# Mutating a nanobody against the ribonuclease VapC

The target is a VapC ribonuclease from Alphaproteobacteria, possibly just one domain of the protein. The binder is a 114-residue nanobody, and both chains are numbered sequentially, without a special antibody scheme.

Target sequence: MIIVDTNVLSELMRSEPSPRVRTRVDRQRSEQLWTTSITAMELYQGVARLGDSERKNRLIAAIYTMLNEDFAQRIASFDLEAALATASVAAERLKIGRPIEIRDTQIAGIAFSRNASIATRNVRHFSGLPIELINPWDFTGG

Starting nanobody: DVQLQESGGGLVQAGGSLRLSCAASGSVNDFDIMGWWRQAPGKEREFVARIKNERDKKLADSVKGRFTISIDSAENTLALQMNRLKPEDTAVYYCFAYNFNFYWGQGTQVTVSS

The site on VapC combines helical residues, including E81, S88, V89, E92, F112 and S113, with loop residues such as N115 and the stretch from L129 to E132. Every structure and effect described here is a computational prediction, assessed at the interface, and none has been measured. Each mutant is built on and compared with the baseline, the best design so far.

## I33F+Y98F

What happens when two binder residues become phenylalanine? I33, in CDR1, rests against target F112. Y98, in CDR3, touches the same ring and hydrogen bonds to target S88.

The modelled interaction gets weaker. F33 reaches further, to target S113 and N115, but F98 has no hydroxyl for the S88 bond, and binder F96, F100 and F102 each lose a contact. Crowding, the missing bond or both could be responsible.

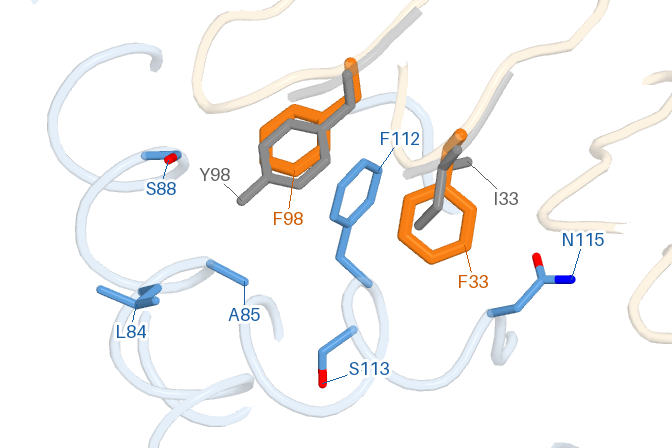
I33F+Y98F near target S88, F112, S113 and N115, with old side chains in gray, new ones in orange and target residues in blue. Dashes in these pictures mark polar contacts in a single prediction; some don't hold up in repeat predictions, and the text doesn't count them.

## F102L

Can leucine stand in for binder F102? This CDR3 ring lies against target S88, V89, E92, F112 and P130.

Predicted binding is reduced. L102 retains only E92 and P130, while binder F96 loses target F112 and binder Y98 loses its hydrogen bond. New framework contacts, including a salt bridge from binder E44 to target R98, do not compensate. Leucine is probably too small to span the surface the ring covers.

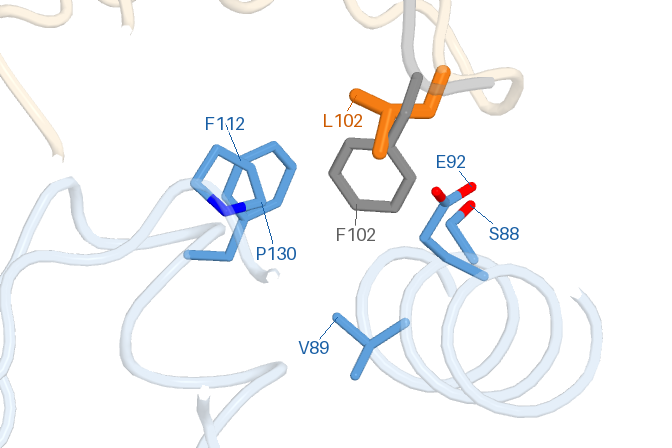
F102L beside target S88, V89, E92, F112 and P130.

## F96L+F102H

How does CDR3 respond to changing two rings at once? Binder F96 and F102 both touch target F112 and P130, and the mutations make one aliphatic and the other polar.

This mutant is predicted to bind far more weakly, and it has no reliable docked arrangement. Disruption of the shared hydrophobic patch is a plausible cause, though the two effects cannot be separated.

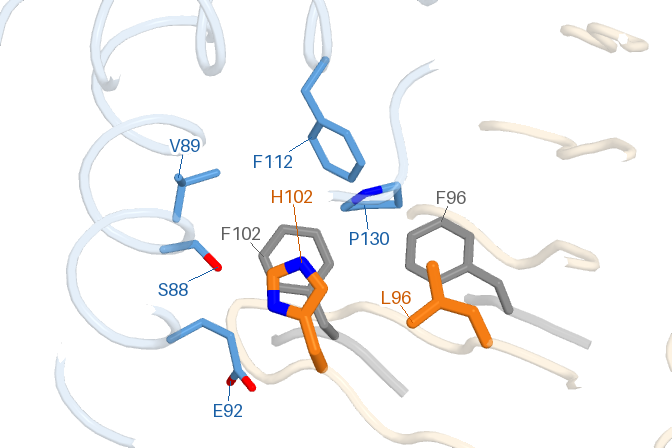
F96L+F102H with target S88, V89, E92, F112 and P130.

## Y98T

Will a smaller hydroxyl-bearing residue do the job of binder Y98? The tyrosine hydrogen bonds to target S88 and leans on both S88 and F112.

The swap is predicted to weaken binding, and the nanobody's placement becomes uncertain. Threonine holds its hydroxyl close to the backbone, so it probably matches neither the reach nor the flat surface of tyrosine.

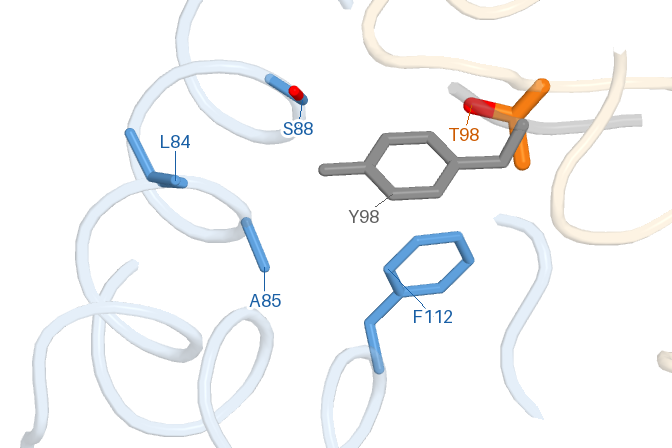
Y98T near target L84, A85, S88 and F112.

## I51T

Does polarity matter at binder position 51? I51 sits in CDR2 and makes no consistent contact with VapC.

Predicted binding is essentially unchanged. T51 also stays off the target, which likely explains the tolerance. A few contacts appear elsewhere, including a backbone hydrogen bond from binder D61 to target E132, but they bring no clear benefit and I51 stays.

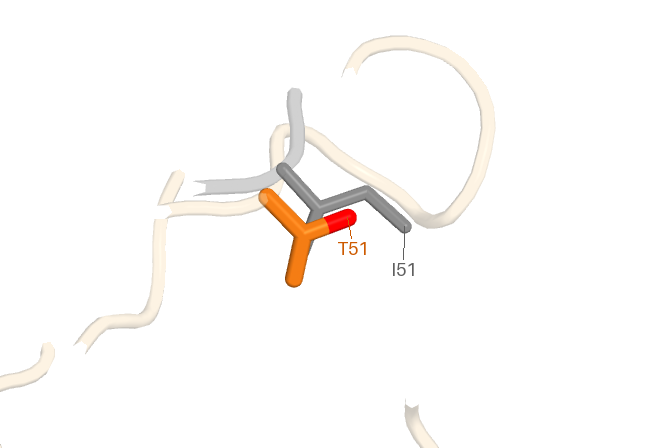
I51T, with no target residue close enough to draw.

## I33V+K58N

What comes of shortening side chains in both CDR1 and CDR2? Binder I33 contacts target F112, while K58 only grazes target S117 and E132.

The modelled interaction gets stronger, and both mutations enter the baseline. V33 keeps the F112 contact, and N58 hydrogen bonds to the backbone of target N115. A compact amide may suit this loop better than a long, flexible lysine, although the valine could contribute too.

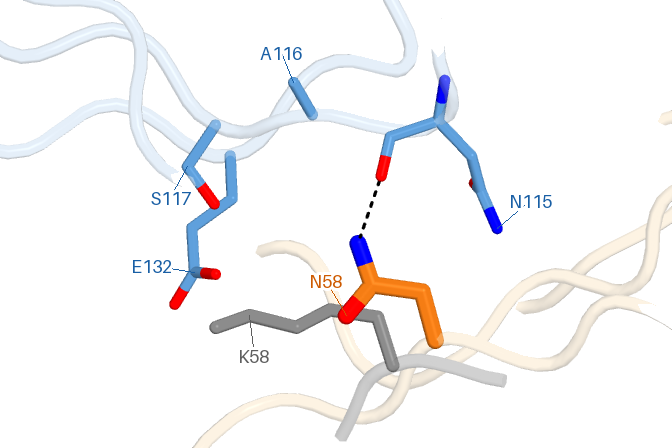
K58N beside target N115, A116, S117 and E132.

## K57T+F100T

How do two threonines fare? Binder K57, in CDR2, just brushes target N115. F100, in CDR3, lies against target L84 and A87, and its backbone hydrogen bonds to target S88.

Together they are predicted to strengthen binding, and both are carried forward. T57 has no lasting contact, and T100 keeps only the backbone bond. The nanobody shifts, with binder R50, D56 and N58 each losing a hydrogen bond. The contacts do not explain the gain, but the ring at 100 appears dispensable.

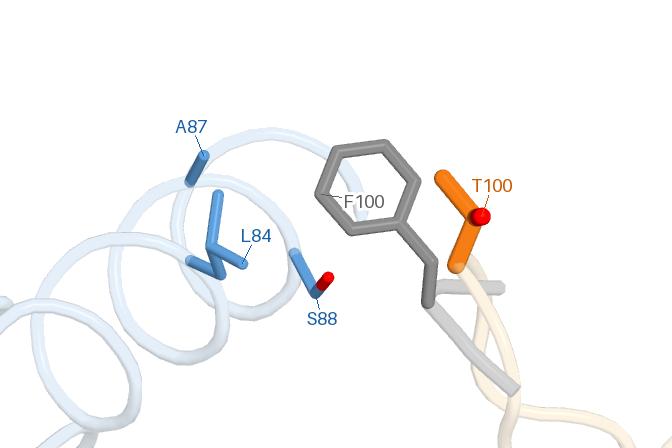
F100T near target L84, A87 and S88.

## F96M+F102L

Can nonaromatic, hydrophobic side chains replace binder F96 and F102? Both rings meet target F112 and P130, and F102 also covers S88, V89 and E92.

The pair is predicted to be very harmful, leaving no dependable model of the complex. F102L alone was already unfavorable on an earlier baseline, and removing a second ring may compound the loss. Hydrophobicity seems insufficient without the right shape.

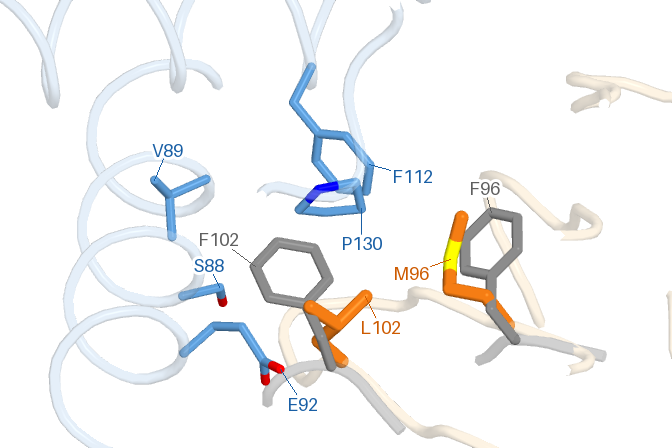
F96M+F102L with target S88, V89, E92, F112 and P130.

## N58S

Is serine enough at binder position 58? In the current baseline, N58 touches target N115 and hydrogen bonds to it.

The mutation is predicted to be harmless, with no real gain either. S58 gives up the packing but still hydrogen bonds to N115, suggesting that either small, neutral, polar residue can serve. The baseline keeps N58.

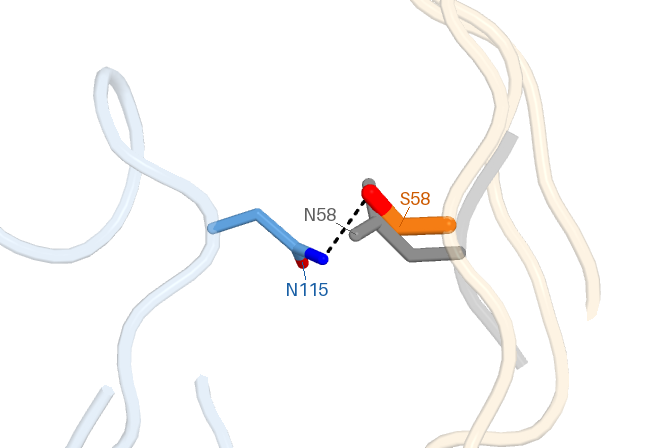
N58S next to target N115.

## R50H

What if histidine replaces binder R50? This CDR2 arginine hydrogen bonds to the backbone of target F112, and both touches and hydrogen bonds to target N115.

Predicted binding is improved, so H50 joins the baseline. It drops those bonds and settles against target P130, which binder W104 no longer touches. Binder K52 now lies against N115, and binder D56 and N58 regain backbone-mediated hydrogen bonds with it, though N58 loses its packing there. The shorter side chain may leave its neighbors more room to engage the loop.

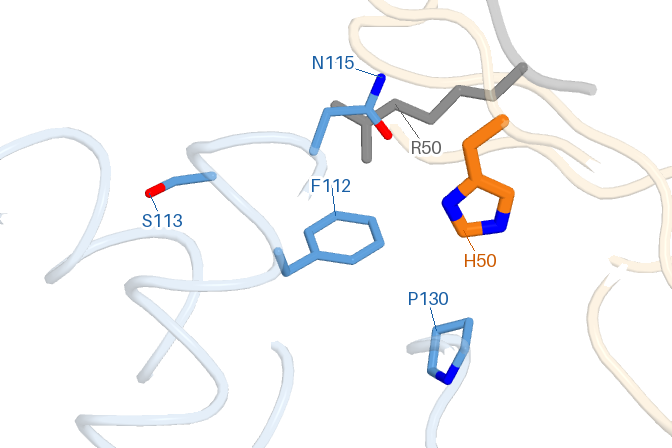
R50H among target F112, S113, N115 and P130.

## T57Q+F102Y

Is there room for a longer residue at binder position 57 and a hydroxyl at 102? T57 makes only glancing contact with target N115, while F102 sits among target S88, V89, E92, F112 and P130.

The modelled interaction gets much weaker, and no trustworthy pose emerges. The added hydroxyl may be hard to fit into a snug, largely nonpolar space, but the glutamine cannot be ruled out as a cause.

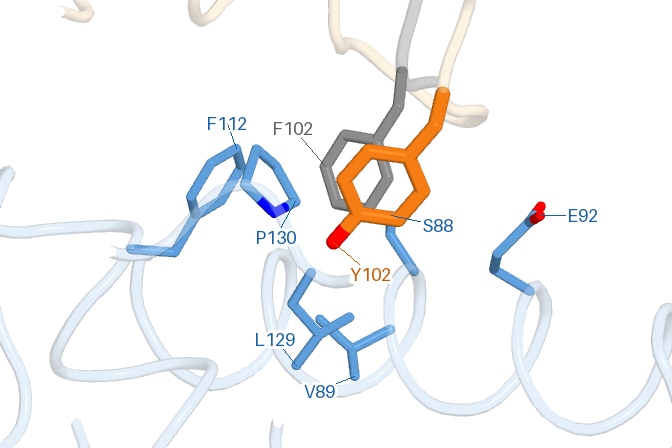
F102Y with target S88, V89, E92, F112, L129 and P130.

## K52H

Can histidine take over from binder K52? This CDR2 lysine forms a salt bridge with target E81, hydrogen bonds to the backbone of target S113 and rests along N115.

Predicted binding is sharply reduced, and the nanobody cannot be placed with confidence. Histidine is shorter and mostly uncharged at neutral pH, so it probably cannot bridge E81 and S113 as lysine does.

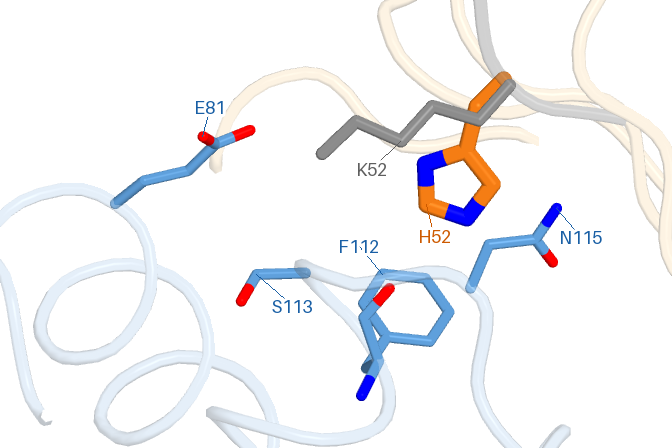
K52H near target E81, F112, S113 and N115.

## K52G+N58D

What follows from removing one CDR2 side chain and making another acidic? Binder K52 links target E81, S113 and N115, while N58 now hydrogen bonds to target S117 and the N115 backbone.

This combination is predicted to weaken binding greatly, and the docking is unresolved. Glycine cannot form the salt bridge, and aspartate lacks asparagine's side-chain hydrogen bond donor. Given K52H, losing the lysine might be enough, so the effect of D58 remains unknown.

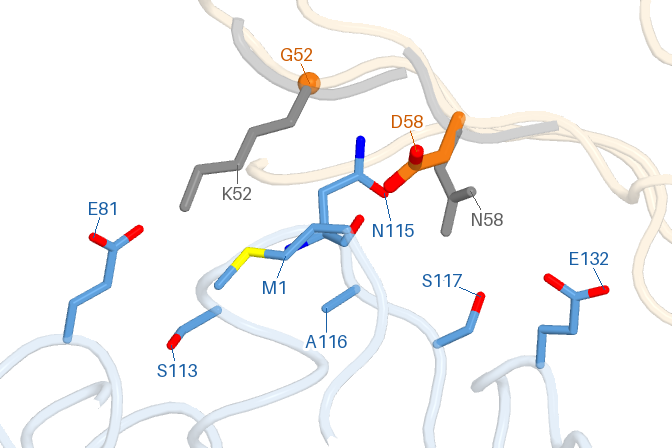
K52G+N58D laid onto the baseline's pose, with target residues including E81, S113, N115, S117 and E132.

## V33F+D56E

How does the interface take two larger side chains? Binder V33 touches target F112. D56, in CDR2, lies against target N115 and hydrogen bonds to it through the binder backbone.

The mutant is predicted to bind more weakly. F33 again extends to target S113 and N115, while E56 keeps the backbone bond but loses the packing. Binder N58 loses its bond to target S117, and binder D61 its salt bridge with target R24. Phenylalanine at 33 may crowd the site, although neither mutant containing it tests it alone.

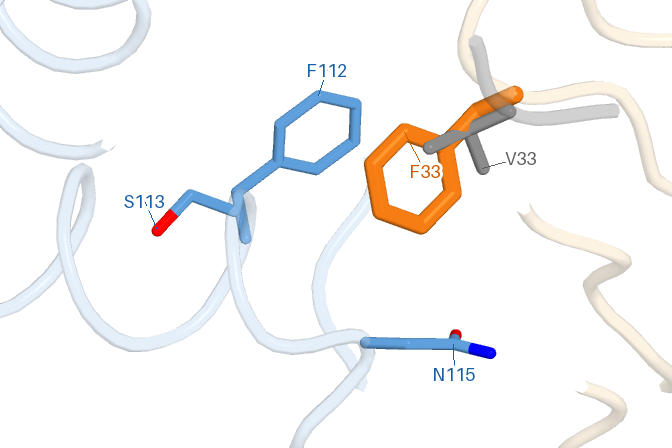
V33F beside target F112, S113 and N115.

## F102I

Does isoleucine suit binder position 102? The phenylalanine there spans target S88, V89, E92, F112 and P130.

The modelled interaction gets far weaker. Like leucine, I102 touches only E92 and P130, letting go of S88, V89 and F112. Both single mutants suggest that the breadth of the ring matters, though the contacts do not show why isoleucine's predicted penalty is larger.

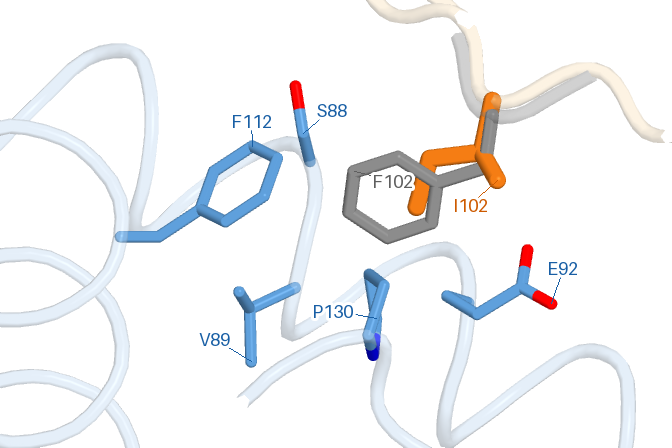
F102I with target S88, V89, E92, F112 and P130.

## V33A+D56Q

What about trimming binder V33 while making D56 longer and neutral? V33 contacts target F112, and D56 holds target N115 through packing and a backbone hydrogen bond.

These mutations are predicted to be very harmful. The pose shifts, and neither new residue keeps a stable contact. Binder H50 moves from target P130 to N115, and binder W104 picks up P130, while binder K52 and N58 lose interactions with N115. Alanine may be too short to reach F112, glutamine may fit the loop poorly, or both.

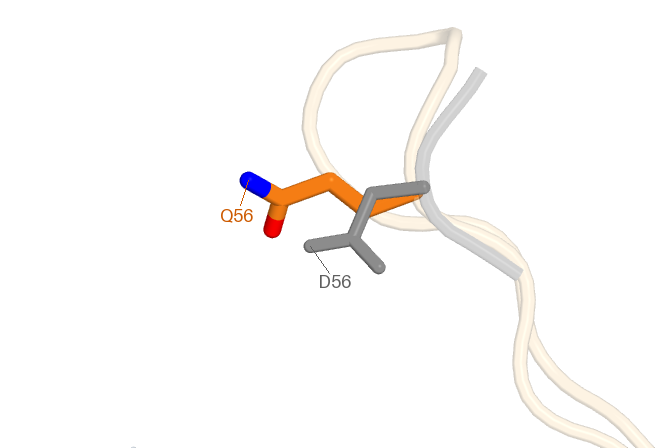
D56Q, with the old binder laid onto the new pose and no target residue close enough to draw.

## I51L+Y98R

How does arginine fare at binder position 98, alongside leucine at 51? I51 now skims target N115, while Y98 hydrogen bonds to target S88 and lies against S88 and F112.

Predicted binding is greatly reduced, with no convincing bound arrangement. Position 51 tolerated threonine earlier and position 98 did not, so the arginine is the likelier cause, though it is not isolated. A flexible, charged side chain may be a poor substitute for a ring beside F112.

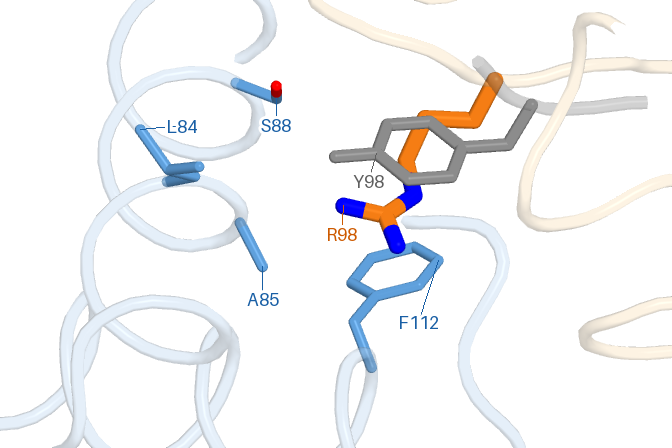
Y98R near target L84, A85, S88 and F112.

## K52N

Can a neutral amide replace binder K52? The lysine pairs with target E81, bonds to the S113 backbone and touches N115.

The mutant is predicted to bind much more weakly, and its position on VapC is uncertain. Asparagine can donate hydrogen bonds but has neither lysine's length nor its charge. Histidine and glycine share those shortcomings, suggesting that the reach to E81 is important.

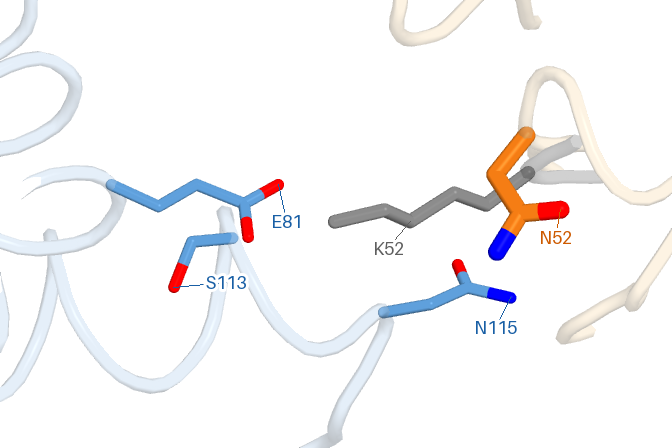
K52N beside target E81, S113 and N115.

## The resulting design

The best design carries I33V+R50H+K57T+K58N+F100T. It is predicted to bind far more tightly than the starting nanobody, and its interface is modelled with confidence.

Final sequence: DVQLQESGGGLVQAGGSLRLSCAASGSVNDFDVMGWWRQAPGKEREFVAHIKNERDTNLADSVKGRFTISIDSAENTLALQMNRLKPEDTAVYYCFAYNTNFYWGQGTQVTVSS

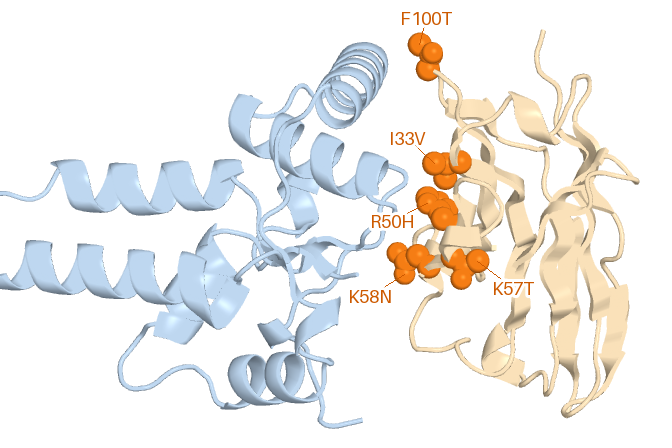
The whole final complex, with the target in pale blue, the binder in pale orange and side chains that differ from the start as orange spheres.

## What VapC wants from a binder

The predictions favor an aromatic CDR3 cluster around target F112: binder F102 spanning S88 to P130, Y98 hydrogen bonding to S88, and F96 contacting P130, although F96 is never changed alone. A modest hydrophobic residue at binder position 33, valine or isoleucine, completes the patch. Threonine suffices at 100, where the backbone supplies the bond.

In CDR2, the models favor lysine at 52 to reach target E81 and S113, and histidine over arginine at 50, against P130. Around target N115 they prefer short polar residues: aspartate at 56, and asparagine or serine at 58. Framework W37, F47 and D61 add contacts with target P130 and I131, E132 and R24 respectively, but their importance is untested.

The clearest things to avoid, by these predictions, are shortening and neutralizing binder K52 and removing the rings at 98 or 102. Paired mutants also caution against phenylalanine or alanine at 33, longer side chains at 56 and polar rings at 102.